# Reshaping a minibinder against L-carnitine dehydrogenase

We began with a 92-residue minibinder resting a helix and a sheet against L-carnitine dehydrogenase from Alphaproteobacteria.

Target: MSDAAPFLSSYHAVEEGWIDFNGHMNMGYYTVLFDRCADEAFAEMGFGPDYVATRNLTTFSAEFHIRYLREVKLGDRVRSTFYLLDHDEKRFHSFQELYHEDGWLAATGEGLTLHVDLGGPRVTPMPEDVRNRVEAMAQAHAALPRPDGVGRKIGIRRKG

Starting design: SKEEVKKQFLSLLKFFLKMMKEKHKDTDSSTLSFTFNASSDEEREFLAEVAKKFFENQGLKVEVSKSGNEVVVIVFAESGNRKIELRIRIRS

Modelled complex:
């Protein structure tokens, strides 16, 4: 119980093709890093290319909100936590913290994912075996304090 | 076959076009994303071009970025006061 932790991905490197002429990472490639990190958590729940190939079922990201906190550079290695915050039979609410290899927080991502039948295509409930794995991850994460930034709205933040 | 993959892919693009233009009951989305697993680098490039042409024919702005074994097609749309991005990650 006290050892509960979010899922933690392996390290992924910032690639040369993601860097503009000023040496800054293109904001769109943060989504690639988040996706690669989340792929690993989804694999733990049974999603991924094999799930698609054998069942014609997949997951789509319907919403993703990124906070850019500290810039990463070419060759930096990053990894993300993955929190399964909420779910139902066809949807997941998740939060990711993208950490630089030196331990500082580079970005956060908050997402809504839909389970989809490619035969429609249409949003559809998960089969029981995958649903059970989703519920297991949710239970493992239920005791965790919500990370800073969950549900944060864009706005000017004022202190008295 | 190439023709069957194209048909399936176009069906997905139509689904996302509808979601971008209309409110879907399961989401109030402003950023949509999906990943398509291509069987080869050639298929990846083909599908990226299919996506680009499909959305440009709808009058939407499209950007294409390539990185390693992935191509990302980014589609920009507006619906009322909403600004919507669709990101299609095609990997081989």
């Amino acid at each position: 119980m006290s050892d509960a932790a979010p899922f933690l991905s392996s390290y992924h490197a910032v690639e040369e093709g993601w860097i503009d002429f000023n040496g800054h990472m293109n904001m769109g490639y943060y989504t690639v890093l988040f996706d690669r990190c989340a792929d690993e958590a989804f694999a733990e729940m049974g999603f991924g290319p094999d799930y698609v190939a054998t069942r014609n079922l997949t997951t789509f990201s319907a919403e993703f909100h990124i906070r850019y906190l500290r810039e990463v550079k070419l060759g930096d290695r990053v990894r993300s936590t993955f929190y399964l915050l909420d779910h139902d039979e066809k949807r997941f609410h998740s939060f990711q913290e993208l950490y630089h290899e030196d331990g500082w927080l580079a970005a956060t991502g908050e997402g809504l994912t839909l389970h989809v039948d490619l035969g429609g295509p249409r949003v559809t409930p998960m089969p029981e075996d995958v649903r059970n794995r989703v519920e297991a991850m949710a239970q493992a994460h239920a005791a965790l304090p919500r990370p800073d930034g969950v549900g944060r709205k864009i706005g000017i933040r004022r202190k008295g | 076959s190439k023709e069957e993959v194209k048909k399936q892919f176009l069906s997905l693009l139509k689904f996302f076009l509808k979601m971008m233009k209309e409110k879907h009951k399961d989401t109030d989305s402003s950023t949509l994303s999906f990943t398509f697993n291509a069987s080869s680098d050639e298929e990846r490039e083909f599908l990226a071009e299919v996506a680009k042409k499909f959305f440009e024919n709808q009058g939407l702005k499209v950007e294409v970025s390539k990185s390693g074994n992935e191509v990302v097609v980014i589609v920009f749309a507006e619906s009322g006061n909403r600004k919507i991005e669709l990101r299609i990650r095609i990997r081989s």

On the binder's first helix, L12, F15 and F16 gathered around target F60. Its first strand paired, backbone to backbone, with target S61, while its E70, R89 and R91 formed salt bridges with the target helix carrying D35, R36 and D39. All structures and binding effects here were computed, and none was measured experimentally. Each design was built from, and compared with, the best so far, the incumbent.

## M19E

Binder M19, on the first helix, only grazed target L114. Changing it to glutamate was expected to reduce affinity, so the starting design stayed. No reliable pose emerged, though a charge may have been unwelcome beside this hydrophobic surface.

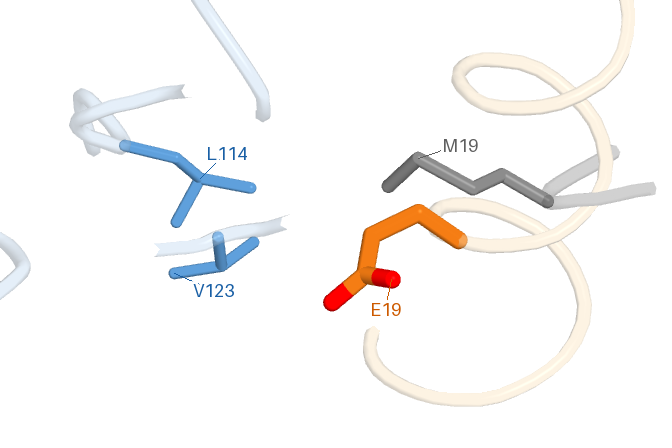
M19E near target L114 and V123, with the old side chain gray, the new one orange and target residues blue. Only one of the repeated predictions is pictured each time, with dashes for its possible hydrogen bonds; the description keeps to bonds found in a majority of the models.

## S33L and I74M

Binder S33 made the backbone pairing with target S61, while I74, on the third strand, had no lasting contact. Together, S33L and I74M were expected to leave affinity about unchanged, and neither was kept. The leucine preserved the pairing and lay against target T31, S61 and F64, and the methionine brushed target Y29. Extra contact alone was evidently not enough.

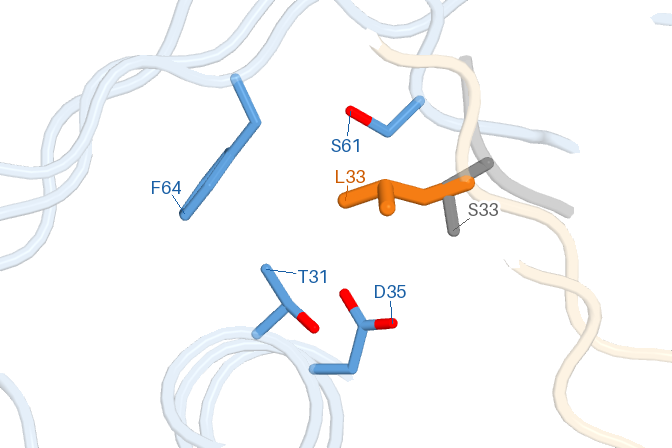
S33L with target T31, D35, S61 and F64.

## F16V

Back on the helix, binder F16 leaned on target F60. Trimming it to valine was expected to enhance affinity, giving us a new incumbent. Valine still reached F60, and binder F15 gained target R122, although binder R89 lost its bridge to target D35. Perhaps the smaller side chain let the helix settle more comfortably.

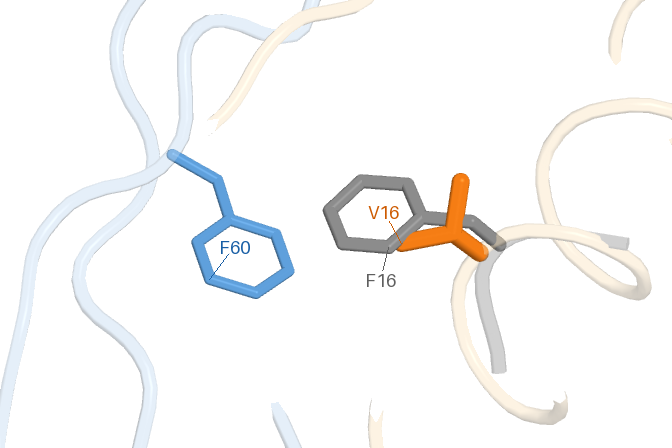
F16V beside target F60.

## L12E and T31S

Binder L12 nestled among target F60, L118 and P121, and the binder's T31, on the first strand, skimmed target residues S61 to F64. With L12E and T31S, we saw an expected reduction in affinity, and the incumbent held. The binder took a different pose, with E12 bridging to target R79 and S31 making no stable contact. Burying a carboxylate in the original patch was probably costly, though the mutations were not tested separately.

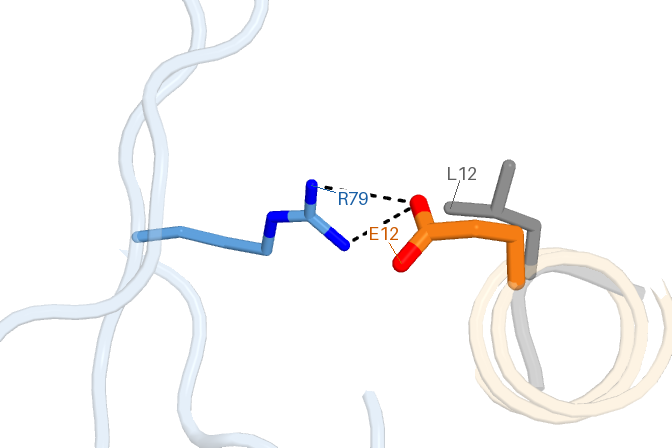
L12E and target R79, with the old binder laid onto the new pose.

## N37Y

Further along the first strand, binder N37 touched target P49. Tyrosine here was expected to enhance affinity and was carried forward. It spread across target G48, P49 and V52, suggesting that a broad ring covered this nonpolar spot better than a small amide.

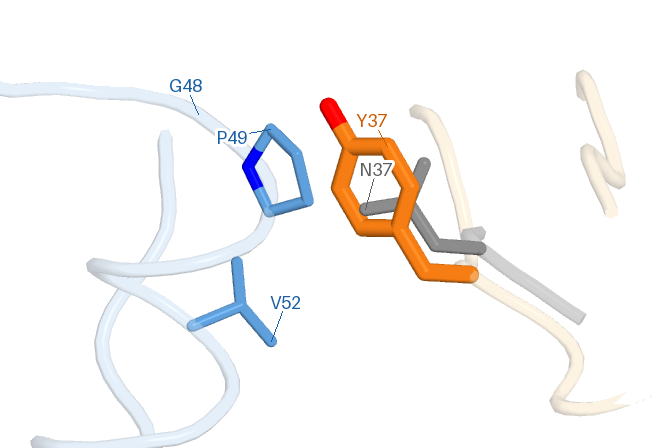
N37Y with target G48, P49 and V52.

## L32Q and E70M

Binder L32, on the first strand, sat against target A62, and E70, on the third, paired with target R36. Combining L32Q with E70M was expected to reduce affinity sharply, and both were dropped. The glutamine touched target F60 and hydrogen-bonded to the backbone of A62, but the methionine found no steady partner. Either the lost salt bridge or a polar amide in hydrophobic surroundings could have been responsible.

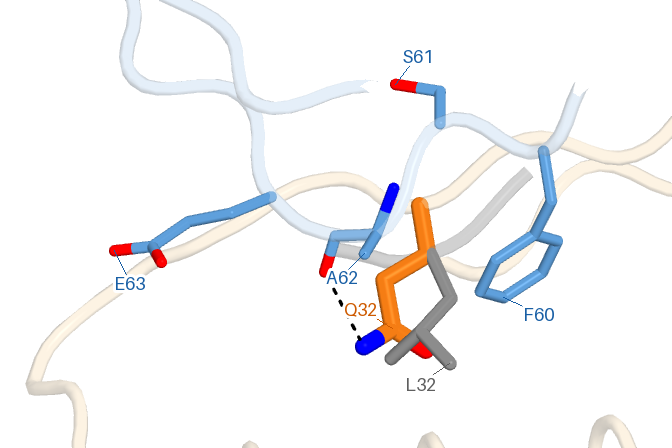
L32Q with target F60, S61, A62 and E63.

## L12I and F15V

On the helix, binder L12 now contacted target L118 and P121, while F15 spanned target F60, V116, P121 and R122. L12I and F15V together were expected to reduce affinity greatly, leaving the incumbent in place. The binder could not be placed with confidence. Both replacements branch close to the backbone, which helices tend to dislike, and valine probably could not fill the space of the ring.

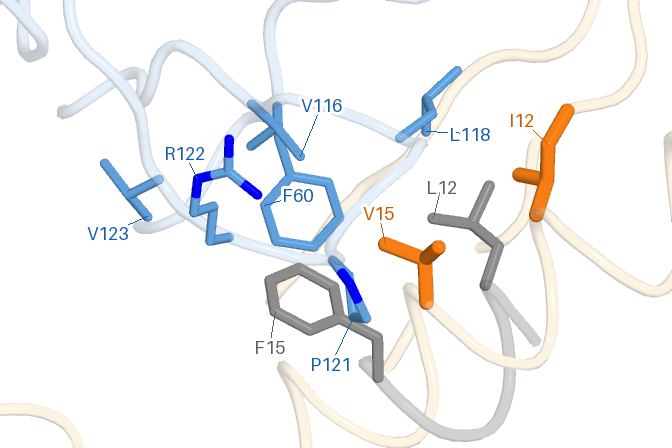
F15V and L12I with target F60, V116, L118, P121, R122 and V123.

## Y37Q

Binder Y37 covered target G48, P49 and V52. Exchanging it for glutamate brought a large expected reduction in affinity, so tyrosine stayed. Glutamine reached P49 and V52 but not G48, and binder F15 slipped off target F60. With both amides faring worse than tyrosine, the ring's broad surface looked important.

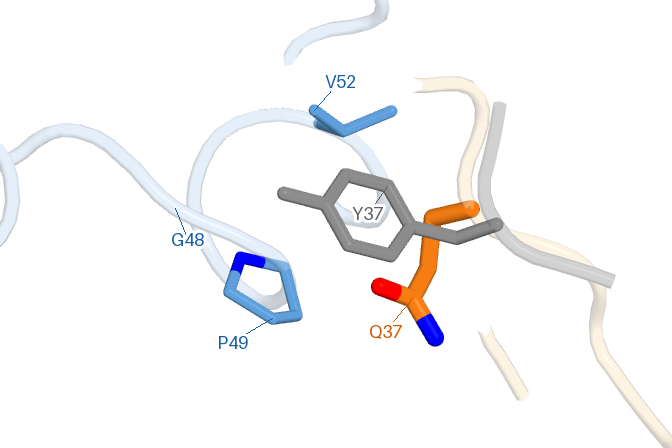
Y37Q with target G48, P49 and V52.

## S67E and E70W

On the second strand, binder S67 hydrogen-bonded to target E15, and nearby E70 still bridged to target R36. The S67E and E70W design was expected to reduce affinity steeply and was set aside. The pose shifted: E67 lay against target Y29, W70 hardly reached R36, and binder R89 lost its bridge to target D39. Repulsion from E15 may have contributed, as may the removal, once again, of the acid facing R36.

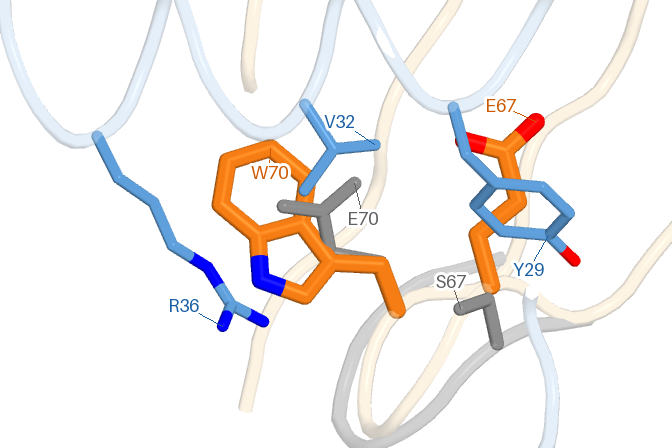
S67E and E70W with target Y29, V32 and R36, the old binder laid onto the new pose.

## L32M and S33L

Returning to the first strand, binder L32 touched target A62, and S33 paired with target S61. L32M with S33L was expected to enhance affinity, and this became the incumbent. The methionine reached both F60 and A62 on the target, while the leucine kept the backbone bond and met target D35. Binder F34 gained target T58, though F15 left target F60. Since S33L had brought no gain alongside I74M, the flexible, nonpolar M32 may have mattered, alone or through the combination.

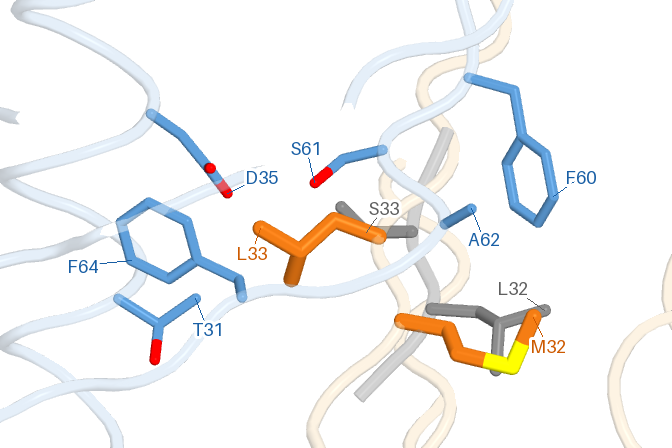
S33L and L32M with target T31, D35, F60, S61, A62 and F64.

## R87L and R89E

On the fourth strand, binder R87 touched target T31 and hydrogen-bonded to the backbone of target G28. Binder R89 lay against target D35 and bridged to D39, but sat near the target's positive R36. Making R87L and R89E together was expected to enhance affinity, and both were adopted. The leucine settled on G28 and T31, and binder S65 and V72 picked up packing against target Y29. E89 faced a like charge in D35, so closer packing seemed a likelier explanation than charge pairing.

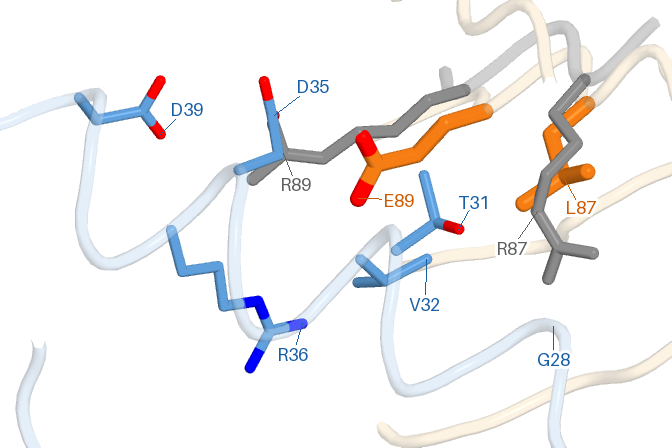
R87L and R89E with target G28, T31, V32, D35, R36 and D39.

## H24V and E89R

Binder H24, in a loop, had no regular target partner, and E89 sat near target D35. Expected affinity hardly moved with H24V and E89R, and the incumbent remained. The valine made no steady contact either, while the arginine bridged to target D35 and D39, again close to R36. Repulsion may have offset those bridges. This hinted, without isolating it, that R87L had driven the previous gain.

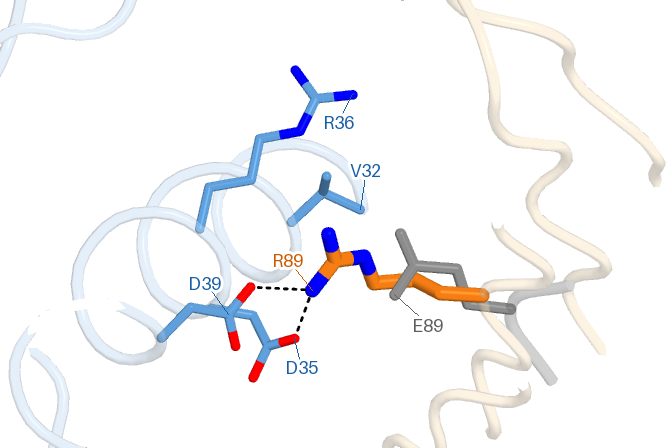
E89R with target V32, D35, R36 and D39.

## S65T

Binder S65, on the second strand, rested on target Y29 and hydrogen-bonded to it through both backbone and side chain. Threonine was expected to make little difference to affinity and was not retained. The backbone bond went, but the packing and side-chain bond survived, so either small hydroxyl residue seemed to serve.

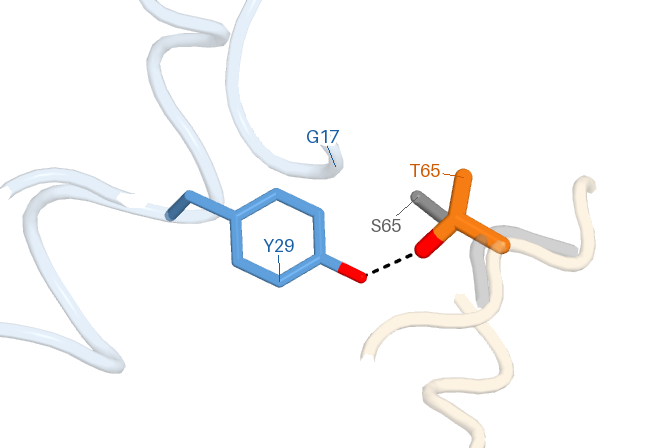
S65T with target G17 and Y29.

## L33I

Binder L33 contacted target T31 and D35 while pairing with target S61. Its isomer, isoleucine, was expected to reduce affinity, so leucine stayed. The local contacts persisted, but binder V72 lost target Y29 and binder L87 lost target G28. Branching nearer the backbone may have nudged the sheet away.

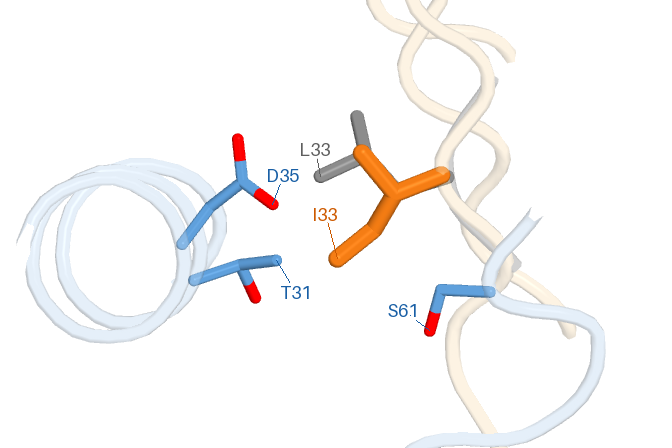
L33I with target T31, D35 and S61.

## K23R and E85K

Binder K23, in a loop, formed a salt bridge with target E63, and E85, on the fourth strand, grazed target G28. K23R with E85K left expected affinity much the same, and the incumbent stood. The arginine kept the bridge and touched target A62, and the lysine remained peripheral, though binder L87 lost G28. Conserving one charge and reversing another at the fringe apparently mattered little.

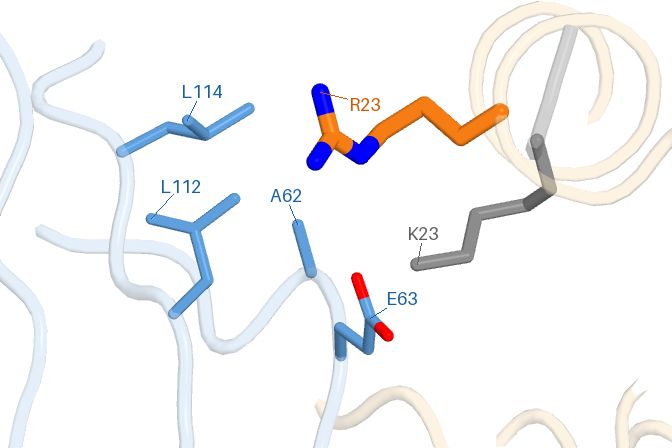
K23R with target A62, E63, L112 and L114.

## F16V, L32M, S33L, N37Y, R87L and R89E

The best design carried these six mutations. Together they were expected to enhance affinity greatly over the start, and the interface was confidently predicted.

Best design: SKEEVKKQFLSLLKFVLKMMKEKHKDTDSSTMLFTFYASSDEEREFLAEVAKKFFENQGLKVEVSKSGNEVVVIVFAESGNRKIELLIEIRS

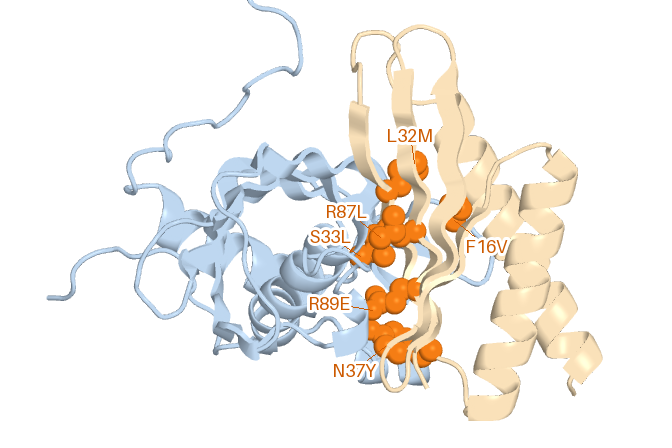
The whole complex, with the target pale blue, the binder pale orange and side chains that differ from the start as orange spheres.

So what did this target want? Around its F60 and its V116 to R122 stretch, the predictions favored hydrophobic binder residues of particular shapes: leucine at 12, phenylalanine at 15 and the smaller valine at 16. Along the strand paired with target S61, they favored methionine at 32, leucine over isoleucine at 33, and tyrosine at 37 against target P49 and V52. Across the rest of the binder's sheet, they favored small hydroxyl residues at 65 and 67, an acid at 70 facing target R36, and probably leucine at 87, while position 89 appeared to accept either charge.

The predictions disfavored designs that put acids at binder positions 12 or 19, shrank F15, replaced Y37 with an amide or gave up E70, although those at 12, 15 and 70 were only tested alongside another mutation.